A patch of helices and adjoining loops, where hydrophobic side chains mingle with polar and charged ones, is the surface this nanobody covers. The target is an Fe-S oxidoreductase from unclassified Thermoplasmatales, or possibly one domain of it. All structures and binding outcomes here are computational predictions, and none has been measured.

Target sequence: MNVKIIKSLKKIYISIPSFNCQNCHQCCGPIIWFEPEEILIKDYLIKKKINRIIWTKEEFKHNKMRCPYIINDKCIIYPVRPIVCRLQGNISDLKCKLSTNCKLMSQNELNFIREEFIKLIKQTNGINILYSTYKPEYESVP

Starting nanobody: QVQLVESGGGLVQPGRSLRLSCAASGYTFFLFDMAWYRQAPGKQRELVASITYNGSTNYADSVKGRFTISRDNGKNTVYLQMNSLKPEDTAVYYCNVEDLGYWGQGTQVTVSS

Folding the sequences together gives this model.
């Protein structure tokens, strides 16, 4: 169950090339993640005694749309960051503006990771469950 | 729960153009195939156009040459440019995440003289 899901997710993460982030945090903004990622993130937050942070639209605006988990210019959930944060700088659509020497993932590598991740989402019955750093505008509609 | 938000619909005269947008607040589209569907009153929902995660497109025969689907993954937005609109294009248009089955609430397009 969770052990099997975590193993599968970690295999996906290992397949994504390491990227030498310059810690400018220009790409670190509001994020959403799925149930497989939440299993790993939830465990990490508990073990490290990190409070879950969910910001309102106003809180994001006051913080220039930066991710709330950036503390002292460091991502305090870096080891368990969602897949979207791992793909930054590794694909042509999400090139890092500060890096001039990125190796980009091939289309085949990206498609393999994409297919495995979608499969994992469906296995967790988490297709209708999303997690985020912000309160969705939809929830405020009567 | 994530909401896909369609915009750009409205009432227009035949022969005019509209551009629909579909975005999710903070939702990342770059891993997923996306599509536009439409449903006219009393009819089944039908595929209008689709675009794969890497940009390949497909169109219903009834809209080929008039409609263009595109995506901007940096903005998490999918567009439908609708040119040379006809009364038979009147429908509610829905954005859809093909891989996951998420649907937007729809935007009304009415083409009438």
């Amino acid at each position: 169950m969770n052990v099997k899901i975590i193993k599968s997710l970690k295999k996906i993460y290992i397949s994504i090339p390491s990227f030498n982030c310059q810690n400018c945090h220009q790409c670190c903004g509001p994020i959403i993640w799925f149930e497989p990622e939440e299993i790993l993130i939830k465990d990490y937050l508990i073990k490290k005694k990190i409070n879950r942070i969910i910001w309102t639209k106003e809180e994001f605006k006051h913080n220039k749309m930066r991710c709330p988990y950036i503390i002292n210019d460091k991502c305090i959930i870096y080891p368990v960051r969602p897949i979207v944060c791992r793909l930054q700088g590794n694909i042509s659509d999400l090139k890092c503006k500060l890096s001039t020497n990125c190796k980009l993932m091939s289309q085949n590598e990206l498609n393999f990771i994409r297919e495995e991740f979608i499969k994992l989402i469906k296995q967790t019955n988490g297709i209708n469950i999303l997690y985020s750093t912000y309160k969705p505008e939809y929830e405020s509609v009567p | 729960q994530v909401q896909l938000v369609e915009s750009g619909g409205g009432l227009v005269q035949p022969g005019r153009s509209l551009r629909l947008s579909c975005a999710a607040s903070g939702y990342t589209f770059f891993l997923f195939d996306m599509a536009w569907y439409r449903q006219a009153p009393g009819k089944q929902r039908e595929l209008v156009a689709s675009i794969t995660y890497n940009g390949s497109t497909n169109y219903a025969d009834s809209v080929k040459g008039r409609f263009t689907i595109s995506r901007d993954n940096g903005k998490n937005t999918v567009y439908l440019q609708m040119n040379s609109l006809k009364p038979e294009d009147t429908a509610v248009y829905y954005c859809n995440v093909e891989d996951l089955g998420y649907w937007g609430q729809g935007t009304q397009v009415t083409v009438s003289s």

Residues are numbered sequentially along each chain, with no antibody numbering scheme. Each candidate carries mutations in the binder and is compared with the incumbent, the best design up to that point.

What does p.Leu31Gln do in CDR1, where the leucine rests against the target's Leu87, Arg114 and Phe117 and its backbone hydrogen-bonds to Arg114? The candidate ranks lower and is dropped. It cannot be placed reliably on the target, so its contacts are unknown, but a polar amide is probably a poor substitute for leucine among these largely hydrophobic neighbors.

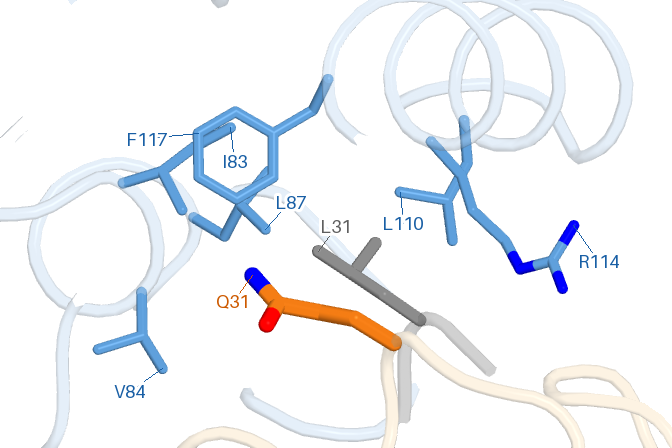
The p.Leu31Gln mutation near the target's Leu87, Arg114 and Phe117, with the old side chain gray, the new one orange and target residues blue. Only one of the repeated predictions is pictured each time, with dashes for its possible hydrogen bonds; the text follows the consensus of the predictions, so the two can differ.

How does p.Tyr53Ile fare in CDR2, where the tyrosine lies along the target's helical Leu110, Asn111 and Arg114 and hydrogen-bonds to Asn111? It is expected to hurt, and the incumbent stays. Again no dependable binding mode emerges. A short, branched side chain may be unable to cover this stretch of helix as a flat ring does.

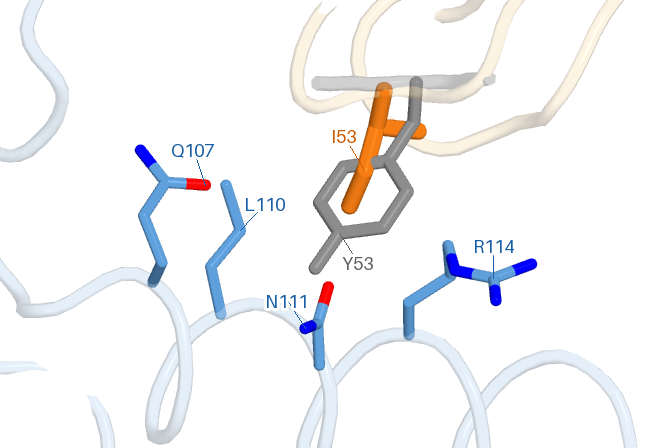
The p.Tyr53Ile mutation beside the target's Leu110, Asn111 and Arg114.

What follows from p.Phe30Ile/p.Leu31Asp/p.Tyr53Phe? The binder's Phe30 touches the target's Val84, Leu87, Ile91 and Leu94, while Leu31 and Tyr53 make the contacts just described. This candidate comes out far behind in the prediction and is discarded, with its placement uncertain. A charge at the hydrophobic site of Leu31 is a plausible cause, though the three mutations cannot be separated.

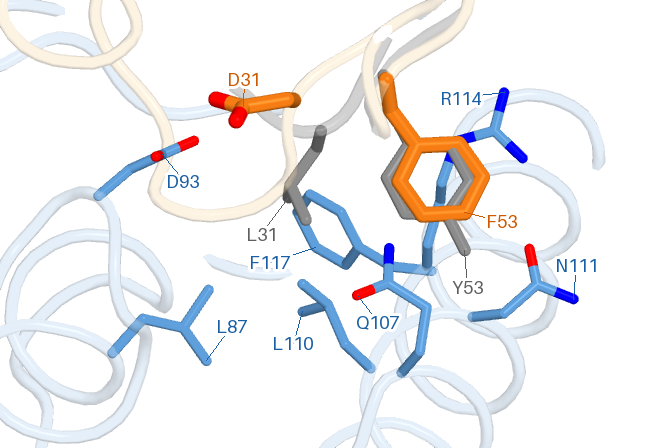
The p.Leu31Asp and p.Tyr53Phe mutations near the target's Leu87, Asn111, Arg114 and Phe117, with the variant laid onto the earlier design's pose.

What about p.Asp33Asn/p.Tyr53Phe/p.Leu100Phe? In CDR1, Asp33 forms a salt bridge with the target's Arg114; Tyr53 lies on the helix; and in CDR3, Leu100 touches the target's Phe34. Predicted affinity increases, making this the incumbent.

Asn33 only grazes Arg114, and Phe53 keeps its helical neighbors without the hydrogen bond. Phe100 now meets the target's Ile118, Ile121, Lys122 and Ile127. Elsewhere, the binder's Gln3 leaves the target's Tyr138, and the binder's Tyr102 loses a hydrogen bond to the Ile127 backbone. Broader hydrophobic contact may outweigh the lost polar interactions, but the gain belongs to the three mutations together.

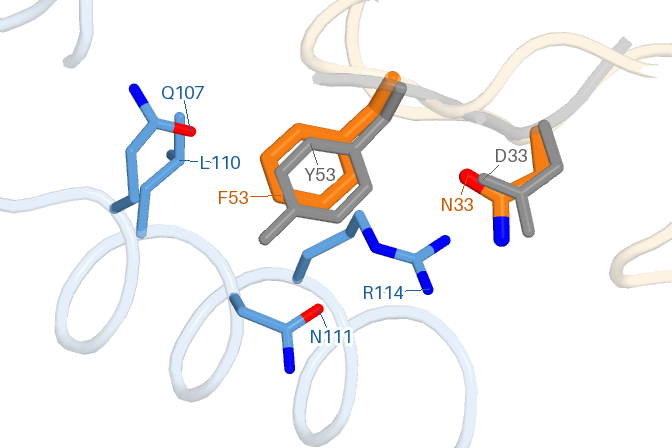
The p.Tyr53Phe and p.Asp33Asn mutations with the target's Leu110, Asn111 and Arg114.

How does the design respond to p.Leu31Glu, replacing the leucine that sits against the target's Leu87, Arg114 and Phe117? The mutation is predicted to be strongly deleterious and is not kept. No trustworthy complex is obtained. Glutamate could in principle pair with Arg114, but stripping water from a carboxylate beside leucine and phenylalanine likely costs more than that would return.

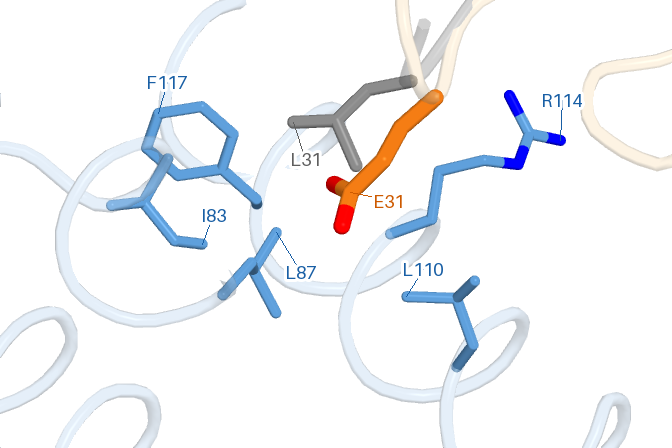
The p.Leu31Glu mutation near the target's Leu87, Arg114 and Phe117, with the variant laid onto the earlier design's pose.

What is the effect of p.Phe30Val, at the CDR1 ring that meets the target's Val84, Leu87, Ile91 and Leu94? It is predicted to be about neutral, so the incumbent retains Phe30. Valine reaches only Ile91. The contacts do not explain why so much can be lost at so little cost, a reminder that a well-connected residue need not be essential.

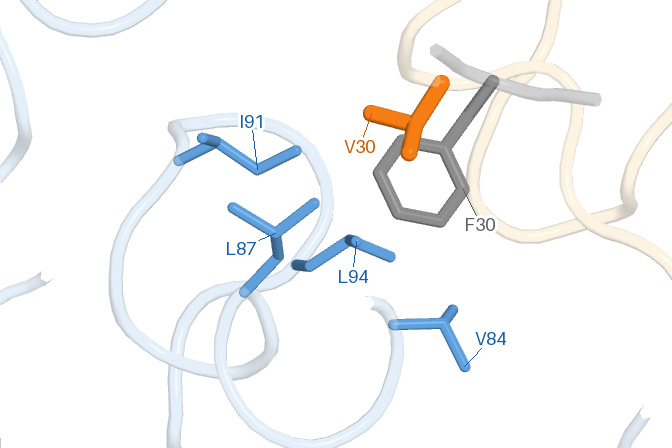
The p.Phe30Val mutation among the target's Val84, Leu87, Ile91 and Leu94.

Where does p.Phe53Tyr lead, returning a hydroxyl to the ring that lies on the target's Leu110, Asn111 and Arg114? The candidate ranks lower, and Phe53 stays. Tyrosine keeps those neighbors and regains the hydrogen bond to Asn111, which perhaps fails to repay the hydroxyl's lost interactions with water. This single reversal suggests that Phe53 contributes to the earlier triple mutant's gain.

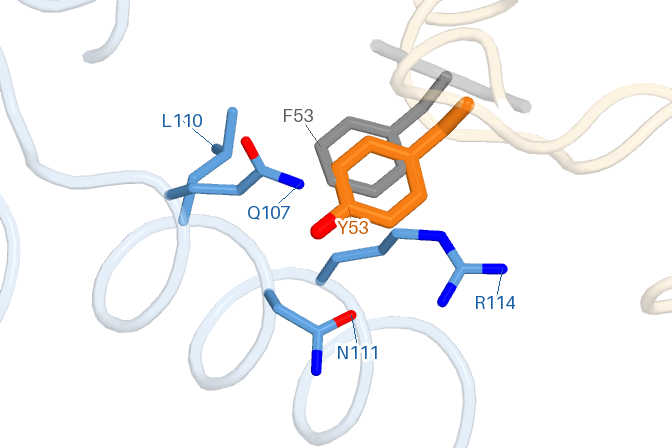
The p.Phe53Tyr mutation against the target's Leu110, Asn111 and Arg114.

What happens with p.Tyr27Pro in CDR1, where the incumbent's tyrosine touches the target's Val84? It comes out ahead in the prediction and is carried forward. Proline nestles against the target's loop residues Ile32, Trp33, Phe34 and Leu130, and the binder's framework Val2 gains a backbone-to-backbone hydrogen bond with the target's Ile127. The compact, nonpolar ring probably suits this hydrophobic patch, and it may also stiffen CDR1 in a useful shape.

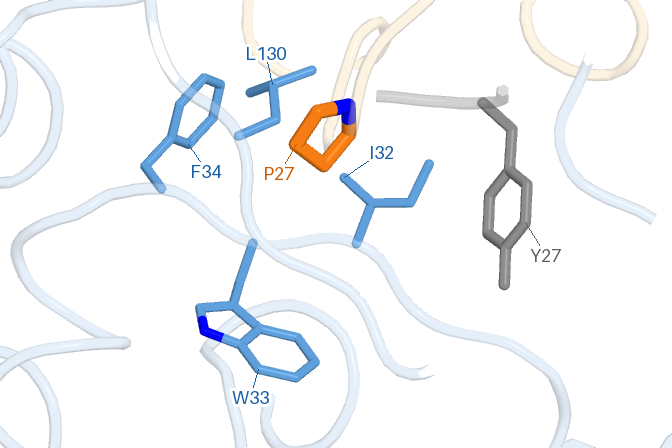
The p.Tyr27Pro mutation with the target's Ile32, Trp33, Phe34 and Leu130, with the old binder laid onto the new pose.

What does p.Gly26Leu bring next door, where glycine only brushes the target's Leu130? It is expected to help, and the candidate becomes the incumbent. Leu26 contacts the target's Phe34 and Ile127, and the binder's Thr28 now reaches Val84. The binder's Gln1 loses touch with the target's Asn128, and the Val2 backbone hydrogen bond disappears. Covering hydrophobic surface that glycine leaves open seems to be worth those losses.

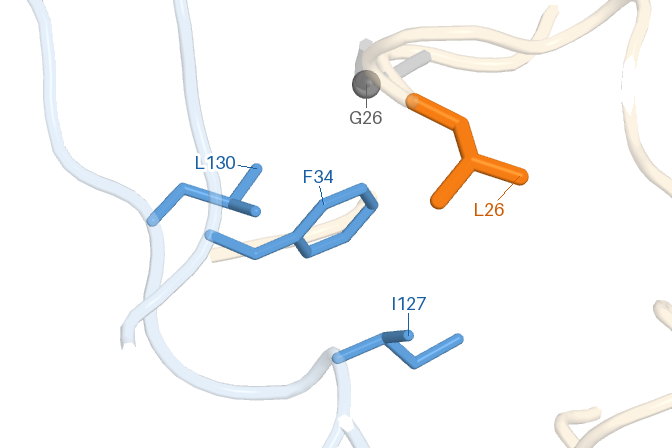
The p.Gly26Leu mutation near the target's Phe34, Ile127 and Leu130.

How does p.Phe53Lys compare, exchanging the ring on the target's Leu110, Asn111 and Arg114 for a flexible, charged chain? Predicted affinity decreases sharply, and the mutation is rejected. Lysine hydrogen-bonds to the target's Gln107 and still touches Asn111 and Arg114, but gives up Leu110. Lost hydrophobic contact and a positive charge close to Arg114 are the likely penalties.

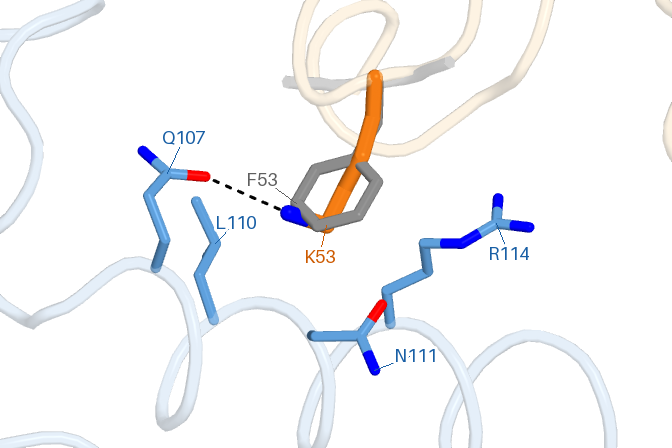
The p.Phe53Lys mutation with the target's Gln107, Leu110, Asn111 and Arg114.

What comes of p.Thr28Val/p.Phe53Tyr/p.Asn54Asp? The binder's Thr28 touches the target's Val84, Phe53 lies on Leu110, Asn111 and Arg114, and Asn54 in CDR2 just skims Gln107. The candidate ranks about level with the incumbent, which remains in place. Val28 and Asp54 make much the same contacts as their predecessors, and Tyr53 adds its hydrogen bond to Asn111. Tyrosine alone is unfavorable in the earlier comparison, so perhaps its companions offset it or the reshaped CDR1 makes it less costly.

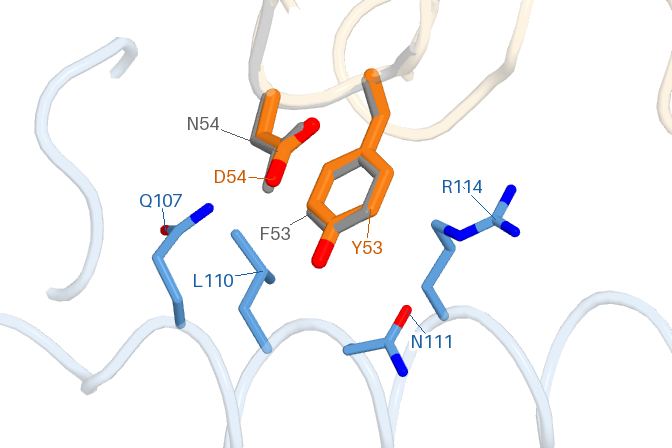
The p.Phe53Tyr and p.Asn54Asp mutations near the target's Gln107, Leu110, Asn111 and Arg114.

How does CDR1 take p.Leu26Phe/p.Phe30Leu/p.Leu31Gln? Leu26 touches the target's Phe34 and Ile127, and Phe30 meets Val84, Leu87, Ile91 and Leu94. Leu31 now rests on Leu110 and Arg114, keeping its backbone hydrogen bond. The candidate ranks far lower and is set aside, with no reliable placement on the target. Gln31 is a suspect because it is unfavorable on its own, but the other two mutations may share the blame.

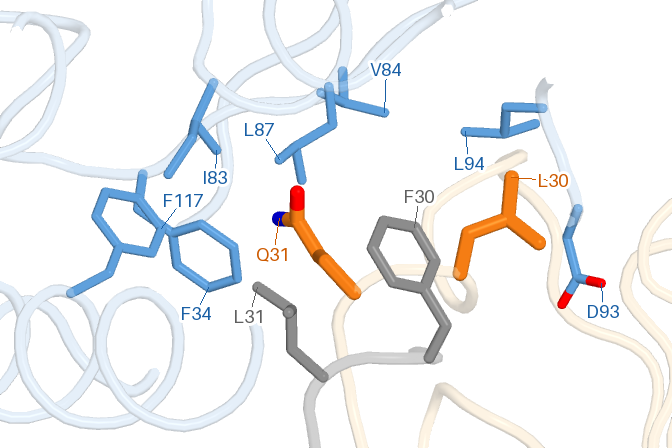
The p.Leu31Gln and p.Phe30Leu mutations near the target's Val84, Leu87, Leu94 and Phe117.

What results from p.Asp99Gly in CDR3? The aspartate forms a salt bridge with the target's Arg114, touches Ile118 and hydrogen-bonds to Lys122 through its backbone. The mutation is expected to hurt greatly, so Asp99 stays.

Glycine keeps only the backbone bond. The binder's Val97 gains contact with the target's Ile127, while its Leu31 slips off Leu110. With position 33 already neutral, Arg114 is left without a salt bridge to the binder, which probably explains much of the drop. Glycine may also loosen the loop.

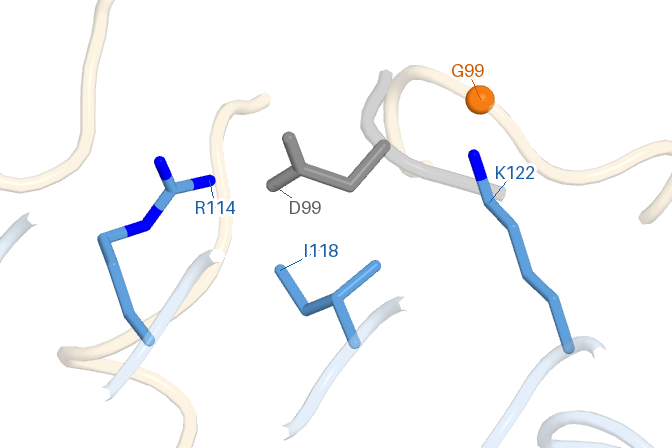
The p.Asp99Gly mutation with the target's Arg114, Ile118 and Lys122.

What does p.Asn33Trp do where the asparagine makes only glancing contact with the target's Arg114? It comes out behind in the prediction, and Asn33 is retained. Tryptophan does lie against Arg114, so the added contact does not account for the result. Its bulk might disturb an arginine that several other binder residues also engage.

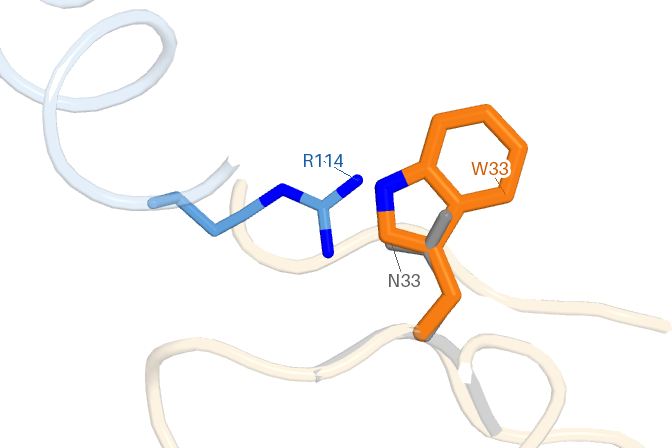
The p.Asn33Trp mutation beside the target's Arg114.

How does p.Tyr102Phe turn out in CDR3, where the tyrosine leans on the target's Ile127? Predicted affinity is essentially unchanged, and the incumbent keeps Tyr102. Phenylalanine makes the same contact. The ring apparently supplies it, with the hydroxyl adding little in this design.

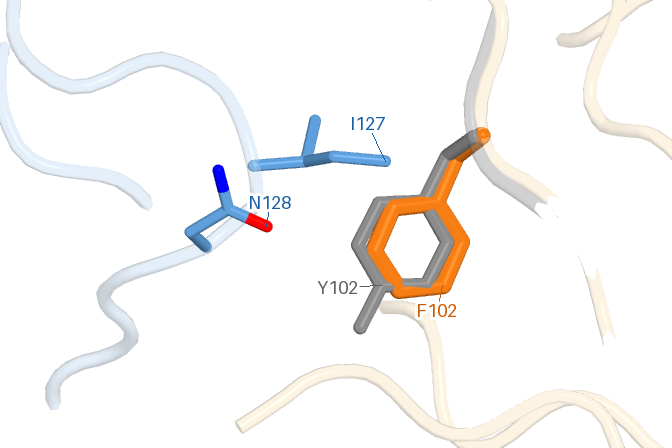
The p.Tyr102Phe mutation near the target's Ile127 and Asn128.

The best design overall carries p.Gly26Leu/p.Tyr27Pro/p.Asp33Asn/p.Tyr53Phe/p.Leu100Phe. It ranks far higher than the starting nanobody, and its interface is predicted with confidence.

Final nanobody: QVQLVESGGGLVQPGRSLRLSCAASLPTFFLFNMAWYRQAPGKQRELVASITFNGSTNYADSVKGRFTISRDNGKNTVYLQMNSLKPEDTAVYYCNVEDFGYWGQGTQVTVSS

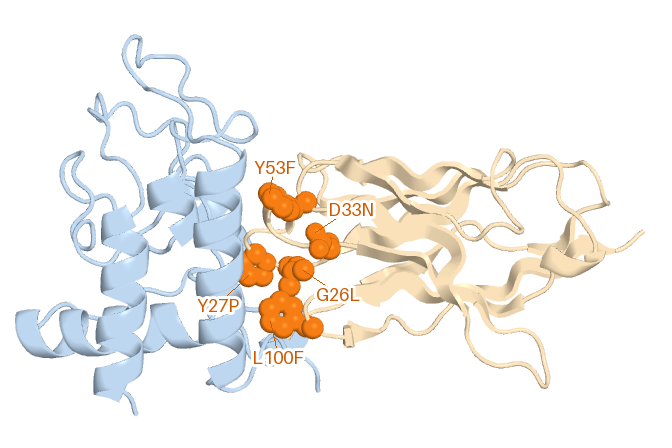
The whole final complex, with the target pale blue, the binder pale orange and the side chains that differ from the start as orange spheres.

On this target, the predictions favor broad hydrophobic coverage around one charge pair, between the binder's Asp99 and the target's Arg114. Beside that arginine they favor leucine at binder position 31 and an uncharged aromatic ring at 53, preferably phenylalanine. On the target's loops they favor nonpolar side chains from CDR1, with Leu26 against Phe34 and Ile127, and Pro27 against Ile32, Trp33, Phe34 and Leu130. Phe100 on the target's Ile118, Ile121, Lys122 and Ile127 fits the same pattern, although it is never tested alone.

There is some freedom, since position 30 accepts valine and position 102 accepts phenylalanine. The binder's Phe32 on the target's Phe34 and Ile118, and its framework Asn73 hydrogen-bonded to the target's Asp93, persist from the start, but their importance is untested. The predictions disfavor polar or acidic side chains at 31, isoleucine or lysine at 53, tryptophan at 33 and removal of the Asp99 side chain. They also suggest that an extra hydrogen bond is a poor trade for well-fitted hydrophobic contact on this surface.